# Mutating a minibinder against a toxin-activating lysine-acyltransferase

The target is a toxin-activating lysine-acyltransferase from Pseudomonadota.

Target sequence: MNQKQLLDLGRISWLWQNSELHKEWQVGAMSRYVLPAVASNQYLIIEHEGTPVAYCSWALFDEQAESEYVVDPASLSPQRWNCGERLWFIDWISPFNPRFTWMLRAELNNRFPGYLARAMRVKKTTDKARIASFSGKGLSREESHALRRQYFADMVEGVQEVQQAGADINVHTISG

Starting binder sequence: DDDDADDAFFNAGGEYYDSYFELFLEYLKATGGDSDAIKKFVKKLRKQMDAYYENGDDADVDVDLDQ

Computed backbone of the complex, before any changes:
């Protein structure tokens, strides 16, 4: 760990503490969900007046890693974070003000304008995971739809292959 | 107010929920992976996905689970 990476771990930990989702997670969960992103430089921190106010990390999956993540997010390993071209937001924290969420989204759109990004979203009342998608600003409506159709078909195929190999297929959540 | 764990991310707008994949997973569990039933259901979901796109509705979608 270099000095910048250690500083950024401190900034991310500050944001985790201020997040209702993350504040009760074990510190050890950072080894799965934070350390690989920091090591690969696949994260973004927004600061306002010297204070960290928003954070996002992302993975770039191949088709197999995507299917494994959807079936079991806890299976995410360091080797999977950058193995393909399918953009997934892994962690996202913006606990203070909606304007910081917009700043974070603007930065991500500048980095990934041609991507249809996805993220797992947990609904607290059902403990049910849902997949959200986010169309990059460089995609037309038609291009976004084509990618949604392609990714749906690929995920259907990939999940059936995981099931045939004997893995559990349940609603999965990121937990610490 | 939504029951989601981190409201700032998902309340910013512009996201699209993939309800079709969620319904596929539920149907897969219910049928035990019957290949013919899954194939028919996936075809139905893709048809509904295309129909909503053609109508200009790219928001979160509730898919009818009737047979």
């Amino acid at each position: 760990m270099n000095q910048k990476q250690l500083l950024d771990l401190g900034r991310i930990s500050w944001l985790w503490q201020n997040s209702e989702l993350h504040k009760e997670w074990q510190v050890g969960a950072m080894s799965r969900y934070v350390l690989p992103a920091v090591a690969s430089n696949q994260y973004l921190i927004i600061e306002h007046e010297g204070t960290p106010v928003a954070y996002c990390s992302w993975a770039l999956f191949d088709e197999q890693a995507e299917s494994e993540y959807v079936v079991d997010p806890a299976s995410l390993s360091p080797q999977r974070w950058n193995c393909g071209e399918r953009l997934w937001f892994i962690d996202w924290i913006s606990p203070f003000n909606p304007r910081f969420t917009w700043m974070l989204r603007a930065e991500l759109n500048n980095r990934f304008p041609g991507y249809l990004a996805r993220a797992m979203r947990v609904k607290k009342t059902t403990d049910k995971a849902r997949i959200a998608s986010f169309s990059g600003k460089g995609l037309s409506r038609e291009e976004s739809h084509a990618l949604r159709r392609q990714y749906f078909a690929d995920m259907v195929e990939g999940v059936q292959e995981v099931q045939q190999a004997g893995a559990d297929i349940n609603v999965h959540t990121i937990s610490g | 107010d939504d029951d989601d764990a981190d409201d700032a991310f998902f309340n910013a707008g512009g996201e699209y929920y993939d309800s079709y994949f969620e319904l596929f997973l539920e149907y897969l569990k219910a049928t035990g992976g019957d290949s013919d039933a899954i194939k028919k259901f996936v075809k139905k979901l893709r048809k509904q996905m295309d129909a909503y796109y053609e109508n200009g509705d790219d928001a979160d979608v509730d898919v009818d689970l009737d047979q």

All structures and effects on binding described here are computed predictions, not measurements.

1. Is Gly14Trp likely to make the starting binder stickier toward the target? No, predicted binding is about the same, so the starting design remains the current lead. Gly14, in the binder's second helix, only grazes the target's Arg105 and Ser133. Tryptophan rests against the target's Trp92, Arg105 and Phe134, yet the added contact brings no clear benefit.

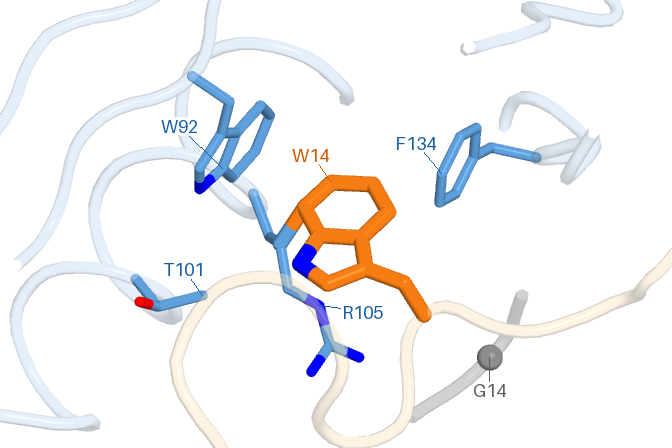
Gly14Trp with target Trp92, Thr101, Arg105 and Phe134, showing the old side chain in gray, the new in orange and target residues in blue. Each close-up shows one of several predicted models, with close polar atoms joined by dashes; the text counts only contacts that most of the models share.

2. Suppose Ala8Ile were introduced into the binder's first helix. What would happen to its binding? Little change is predicted, and the mutation is not kept. Ala8 just brushes the target's Thr101, and the larger isoleucine finds no lasting partner.

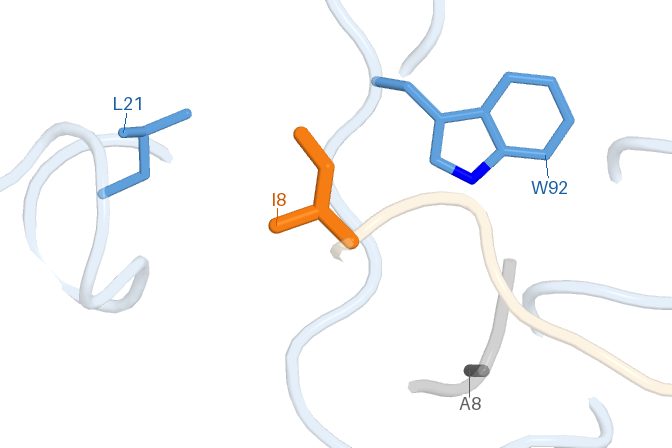
Ala8Ile with target Leu21 and Trp92, the old binder overlaid on the new pose.

3. Does Ala8Leu leave the binder's affinity intact? Yes, predicted affinity is intact but no better, so alanine stays. Like isoleucine, leucine makes no consistent contact with the target in this pose.

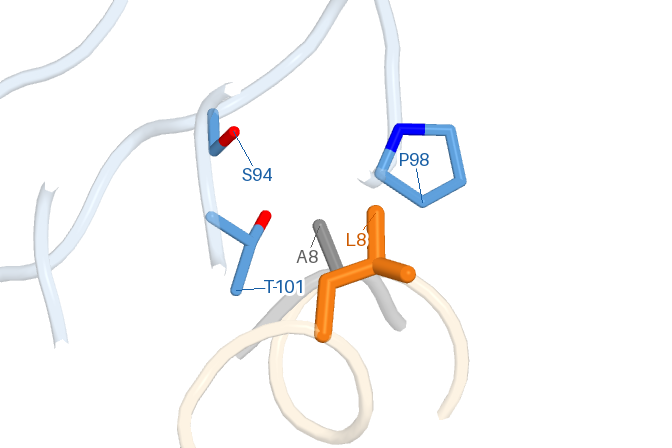
Ala8Leu with target Ser94, Pro98 and Thr101.

4. Is Phe24Arg an upgrade? No, it is predicted to be a large downgrade and is discarded. Phe24, in the binder's second helix, lies against the target's Val156, Val159 and Gln160. The variant has no reliable placement, plausibly because a charged side chain suits the greasy valines poorly.

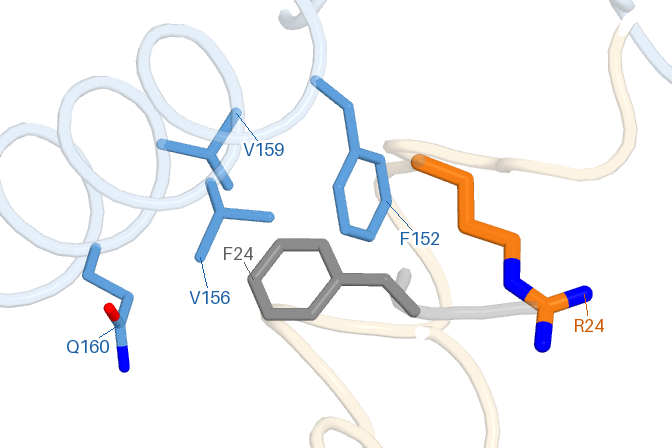
Phe24Arg overlaid on the earlier design's pose, with target Phe152, Val156, Val159 and Gln160.

5. Is Leu25Asp likely to make the binder stickier? No, it is predicted to be far less sticky, and leucine stays. Leu25, in the second helix, only skims the target's Val159 and Ile169, yet its replacement leaves the binding mode uncertain. A charge may be costly in these nonpolar surroundings, and aspartate may also weaken the helix.

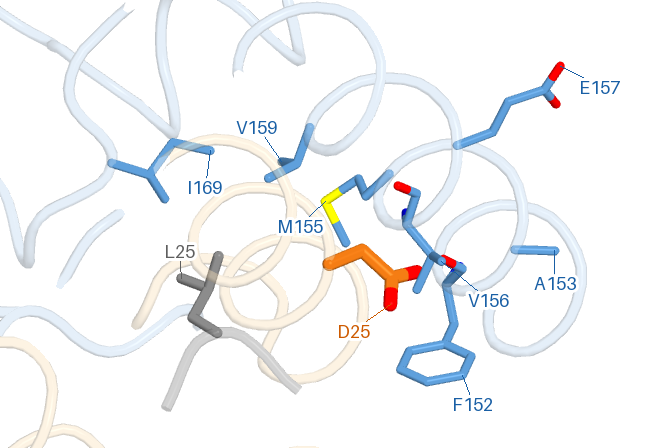
Leu25Asp overlaid on the earlier design's pose, with target residues including Met155, Val156, Val159 and Ile169.

6. Suppose Phe24Trp were introduced. What would happen to binding? It is predicted to weaken greatly, so Phe24 is retained. The fit against the target's Val156, Val159 and Gln160 gives way to an uncertain pose. Tryptophan is still aromatic, which suggests that size and shape matter here too.

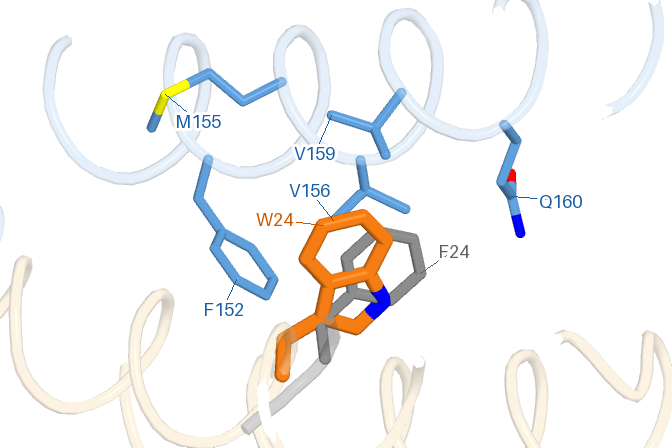
Phe24Trp with target Phe152, Met155, Val156, Val159 and Gln160.

7. Does Tyr53Asn leave affinity intact? No, predicted affinity drops, and the mutation is rejected. Tyr53, in the binder's third helix, lies along the target's Arg141, Glu142 and His145, with a backbone hydrogen bond to Arg141. The variant cannot be placed dependably, perhaps because a short amide cannot cover the same surface as a ring.

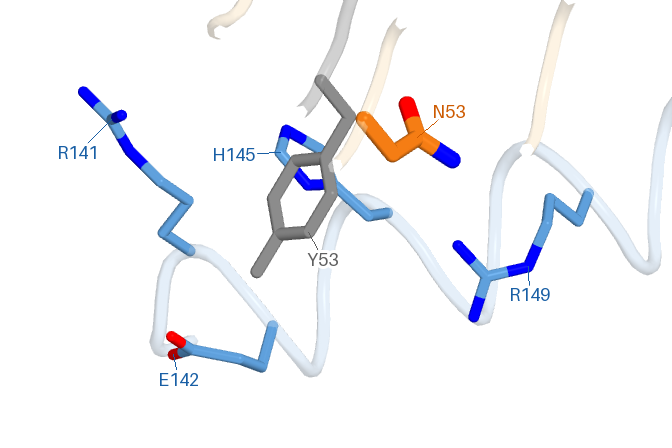
Tyr53Asn with target Arg141, Glu142, His145 and Arg149.

8. Is Leu28Phe an upgrade? Yes, it is a predicted upgrade and becomes the current lead. Leu28, in the second helix, contacts only the target's Gln163, whereas phenylalanine also reaches Val159 and Gln160. The broader ring probably extends the nonpolar contact made by the binder's Phe21 and Phe24.

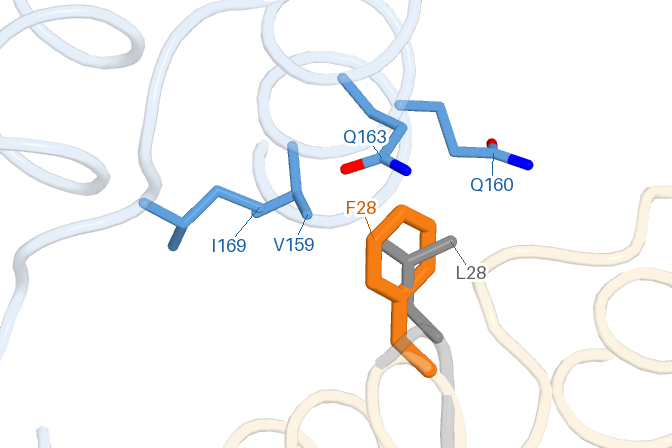
Leu28Phe with target Val159, Gln160, Gln163 and Ile169.

9. Is Asp18Ser likely to make the binder stickier? No, it is predicted to be less sticky, so aspartate stays. In the current lead, Asp18 of the second helix hardly meets the target's Ile131. Serine nestles against that residue and hydrogen-bonds to its backbone, and the binder gains contacts elsewhere. These gains do not explain the decline, though losing a negative charge near an arginine-rich surface might.

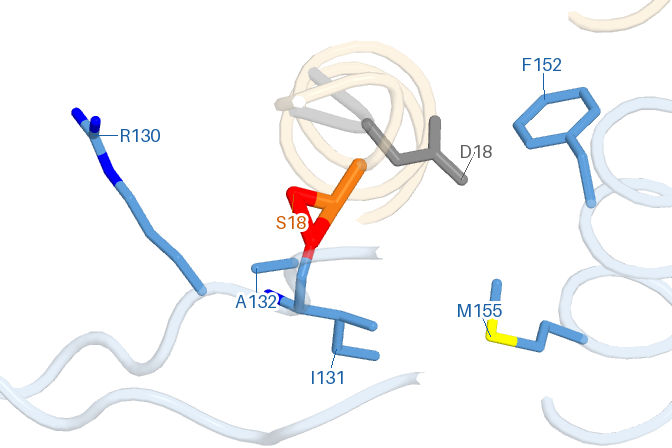
Asp18Ser with target Arg130, Ile131, Ala132, Phe152 and Met155.

10. Suppose Asp50Ser, Tyr53Lys and Gly56Ala were introduced together. What would happen to binding? It is predicted to weaken greatly, and none is kept. In the third helix, Asp50 forms a salt bridge with the target's Arg149 and a hydrogen bond with His145, while Tyr53 covers the adjoining surface. Gly56, in the following loop, grazes the target's Arg141. The variant has no trustworthy pose. Removing an acid and a ring while adding positive charge near arginines could be responsible, but no single mutation can be blamed.

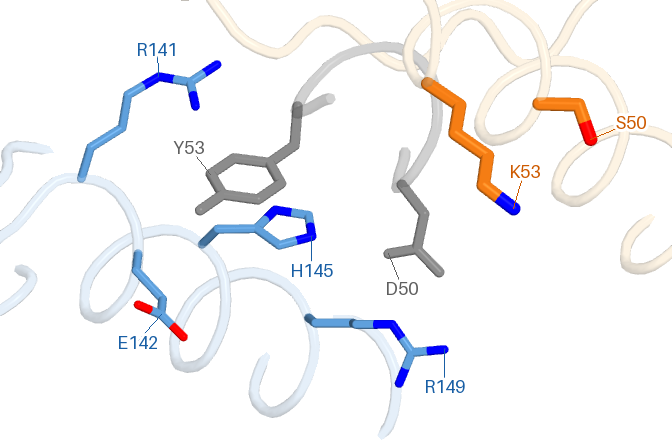
Tyr53Lys and Asp50Ser overlaid on the earlier design's pose, with target Arg141, Glu142, His145 and Arg149.

11. Does Tyr53His leave affinity intact? Yes, predicted affinity holds, though with no gain to displace the current lead. Histidine preserves tyrosine's contacts with the target's Arg141, Glu142 and His145 and adds a hydrogen bond to Glu142. A smaller aromatic ring apparently does the same job.

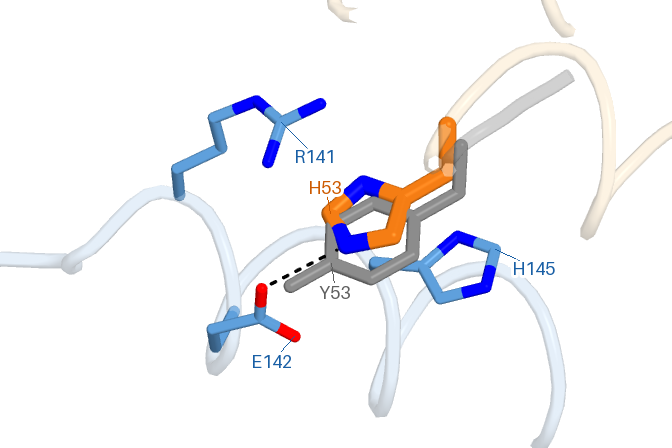
Tyr53His with target Arg141, Glu142 and His145.

12. Is Tyr53Glu an upgrade? No, it is a large predicted downgrade and is dropped. With tyrosine's ring gone from the target's Arg141, Glu142 and His145, no convincing pose emerges. Repulsion from Glu142 may compound the loss, which would fit glutamate faring worse than asparagine.

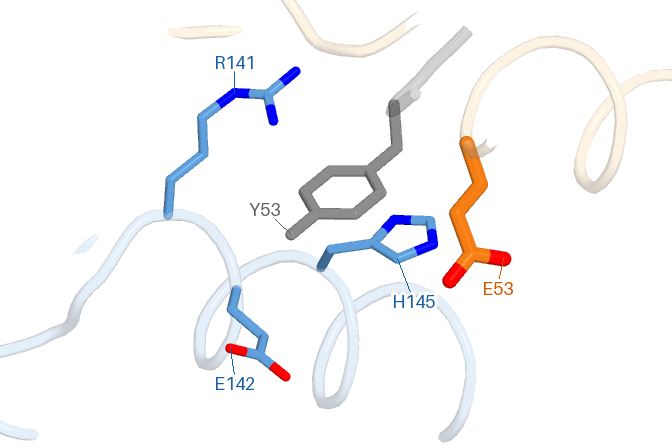
Tyr53Glu overlaid on the earlier design's pose, with target Arg141, Glu142 and His145.

13. Is Phe24Tyr likely to make the binder stickier? No, it is predicted to be less sticky, and phenylalanine stays. Both rings contact the target's Val156 and Val159, although the binder's Phe28 now loses touch with Gln160. Together with arginine and tryptophan, this suggests a snug, nonpolar site where even a hydroxyl is unwelcome.

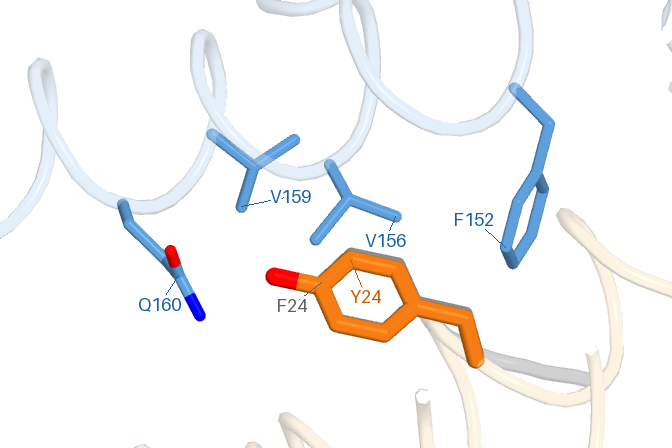
Phe24Tyr with target Phe152, Val156, Val159 and Gln160.

14. Suppose Asn11Asp, Tyr27Lys and Arg46Leu were introduced together. What would happen to binding? It is predicted to improve, and all three join the current lead. In a binder loop, Asp11 forms a salt bridge with the target's Arg148, where asparagine had no stable partner. Position 27, in the second helix, makes no lasting target contact before or after. In the third helix, Arg46 touched the target's Phe152 but sat near the like-charged Arg149; leucine lies against both. The new charge pair and the relief of repulsion may each help, but neither is tested alone. The binder's Phe28 again loses the target's Gln160, so that contact seems dispensable.

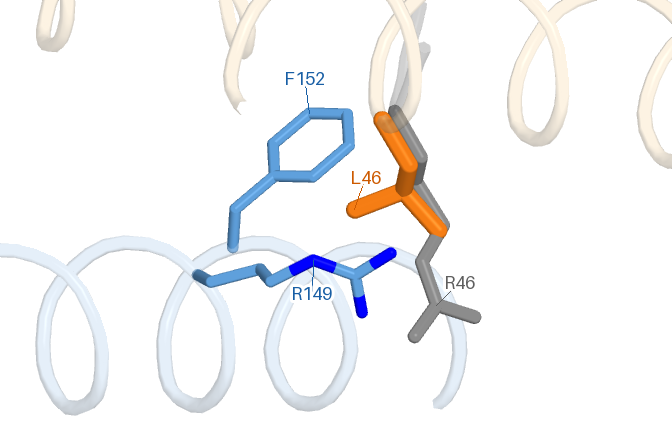
Arg46Leu with target Arg149 and Phe152.

15. Does Tyr20Val leave affinity intact? Yes, predicted affinity is about the same, and tyrosine is retained. Either side chain reaches from the second helix to the target's Phe152. The binder shifts, gaining some contacts and losing others, so the full ring appears unnecessary.

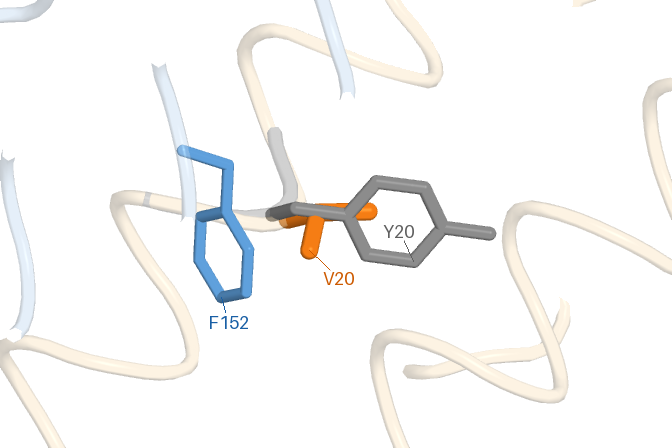
Tyr20Val with target Phe152.

16. Is Ala8Leu an upgrade to the current lead? Yes, it is a predicted upgrade and is carried forward. Ala8 only brushes the target's Arg105 in this design, whereas leucine settles against Trp92 as the binder repositions. The same mutation made no difference in step 3, so its value seems to depend on the mutations adopted since.

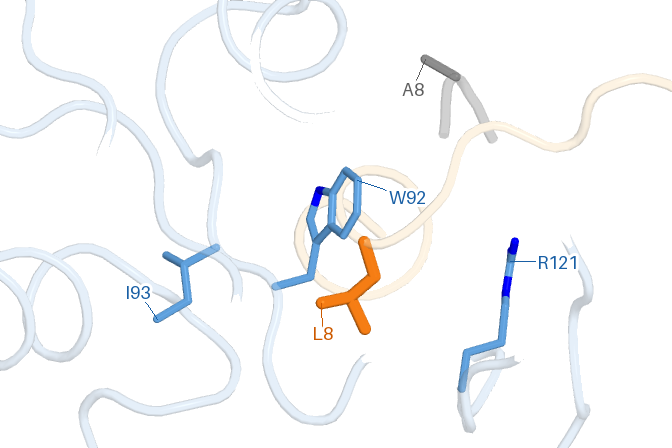
Ala8Leu with target Trp92, Ile93 and Arg121, the old binder overlaid on the new pose.

17. Is Glu22Asp likely to make the binder stickier? No, it is predicted to be less sticky, so glutamate stays. Both acids form a salt bridge from the second helix to the target's Arg130, but the pose moves. Despite new contacts elsewhere, the binder's Leu8 leaves the target's Trp92, and its Tyr17 leaves His145 and Arg148. The shorter side chain may hold the bridge at the expense of the wider fit.

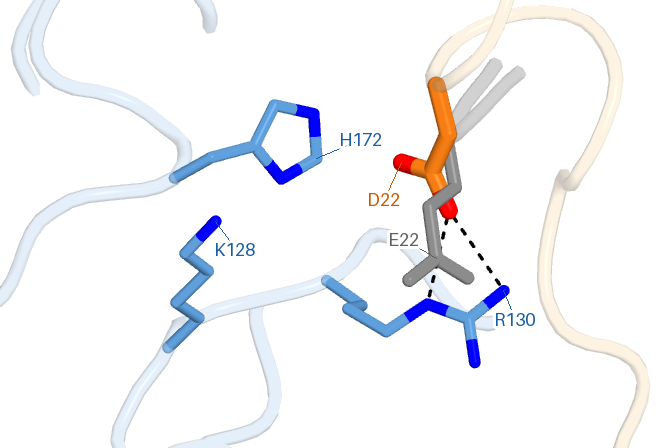
Glu22Asp with target Lys128, Arg130 and His172.

18. Suppose Ser19Arg were introduced. What would happen to binding? Little change is predicted, and serine stays. Neither residue engages the target consistently from this spot in the second helix. The binder's Asp11 gains contacts with the target's Phe134 and Ser135 while its Leu8 loses Trp92, with no clear net effect.

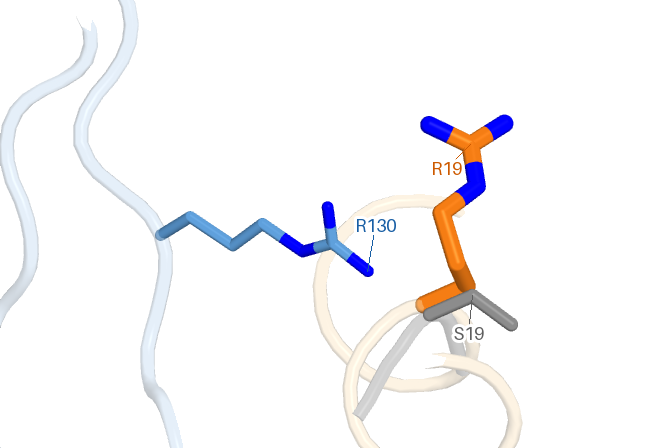
Ser19Arg with target Arg130.

The best design overall comes from step 16 and carries Ala8Leu, Asn11Asp, Tyr27Lys, Leu28Phe and Arg46Leu. It is predicted to bind far better than the starting design, with a confidently modelled interface.

Final binder sequence: DDDDADDLFFDAGGEYYDSYFELFLEKFKATGGDSDAIKKFVKKLLKQMDAYYENGDDADVDVDLDQ

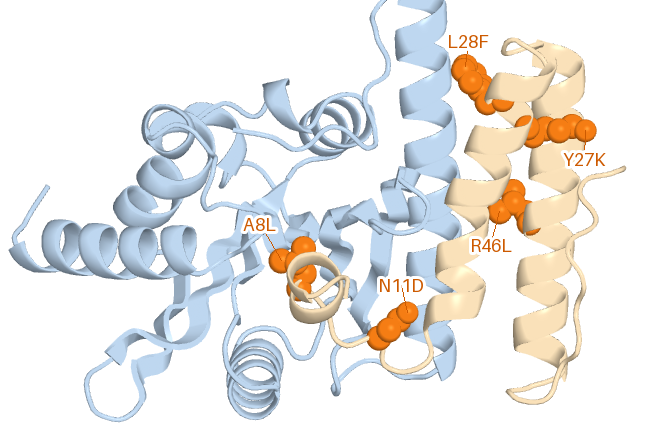
The final complex, with the target in pale blue, the binder in pale orange and side chains that differ from the start as orange spheres.

The predictions favor a nonpolar binder face against the target's Phe152, Met155, Val156 and Val159. The binder's Phe21, Phe24 and Phe28 cover this patch, supported by Tyr20, Val42, Leu45, Leu46 and Met49. Phenylalanine is preferred at 24 and outdoes leucine at 28, while position 20 tolerates valine. Leucine at 8 can reach the target's Trp92, though its benefit depends on the rest of the design.

Around this core, the predictions favor an aromatic ring at binder position 53, either tyrosine or histidine, and acids facing the target's arginines. In the final model, the binder's Asp18 pairs with Arg148, Glu22 with Arg130 and Asp50 with Arg149. Asp11 no longer holds its salt bridge there, and Asp50 was never changed alone.

The predictions argue against extra bulk or polarity at binder position 24, aspartate at 25, asparagine or glutamate at 53, serine at 18 and a shorter acid at 22. More tentatively, they disfavor positive charge beside the target's Arg149. Added contacts alone, as with tryptophan at 14, do not guarantee better predicted binding.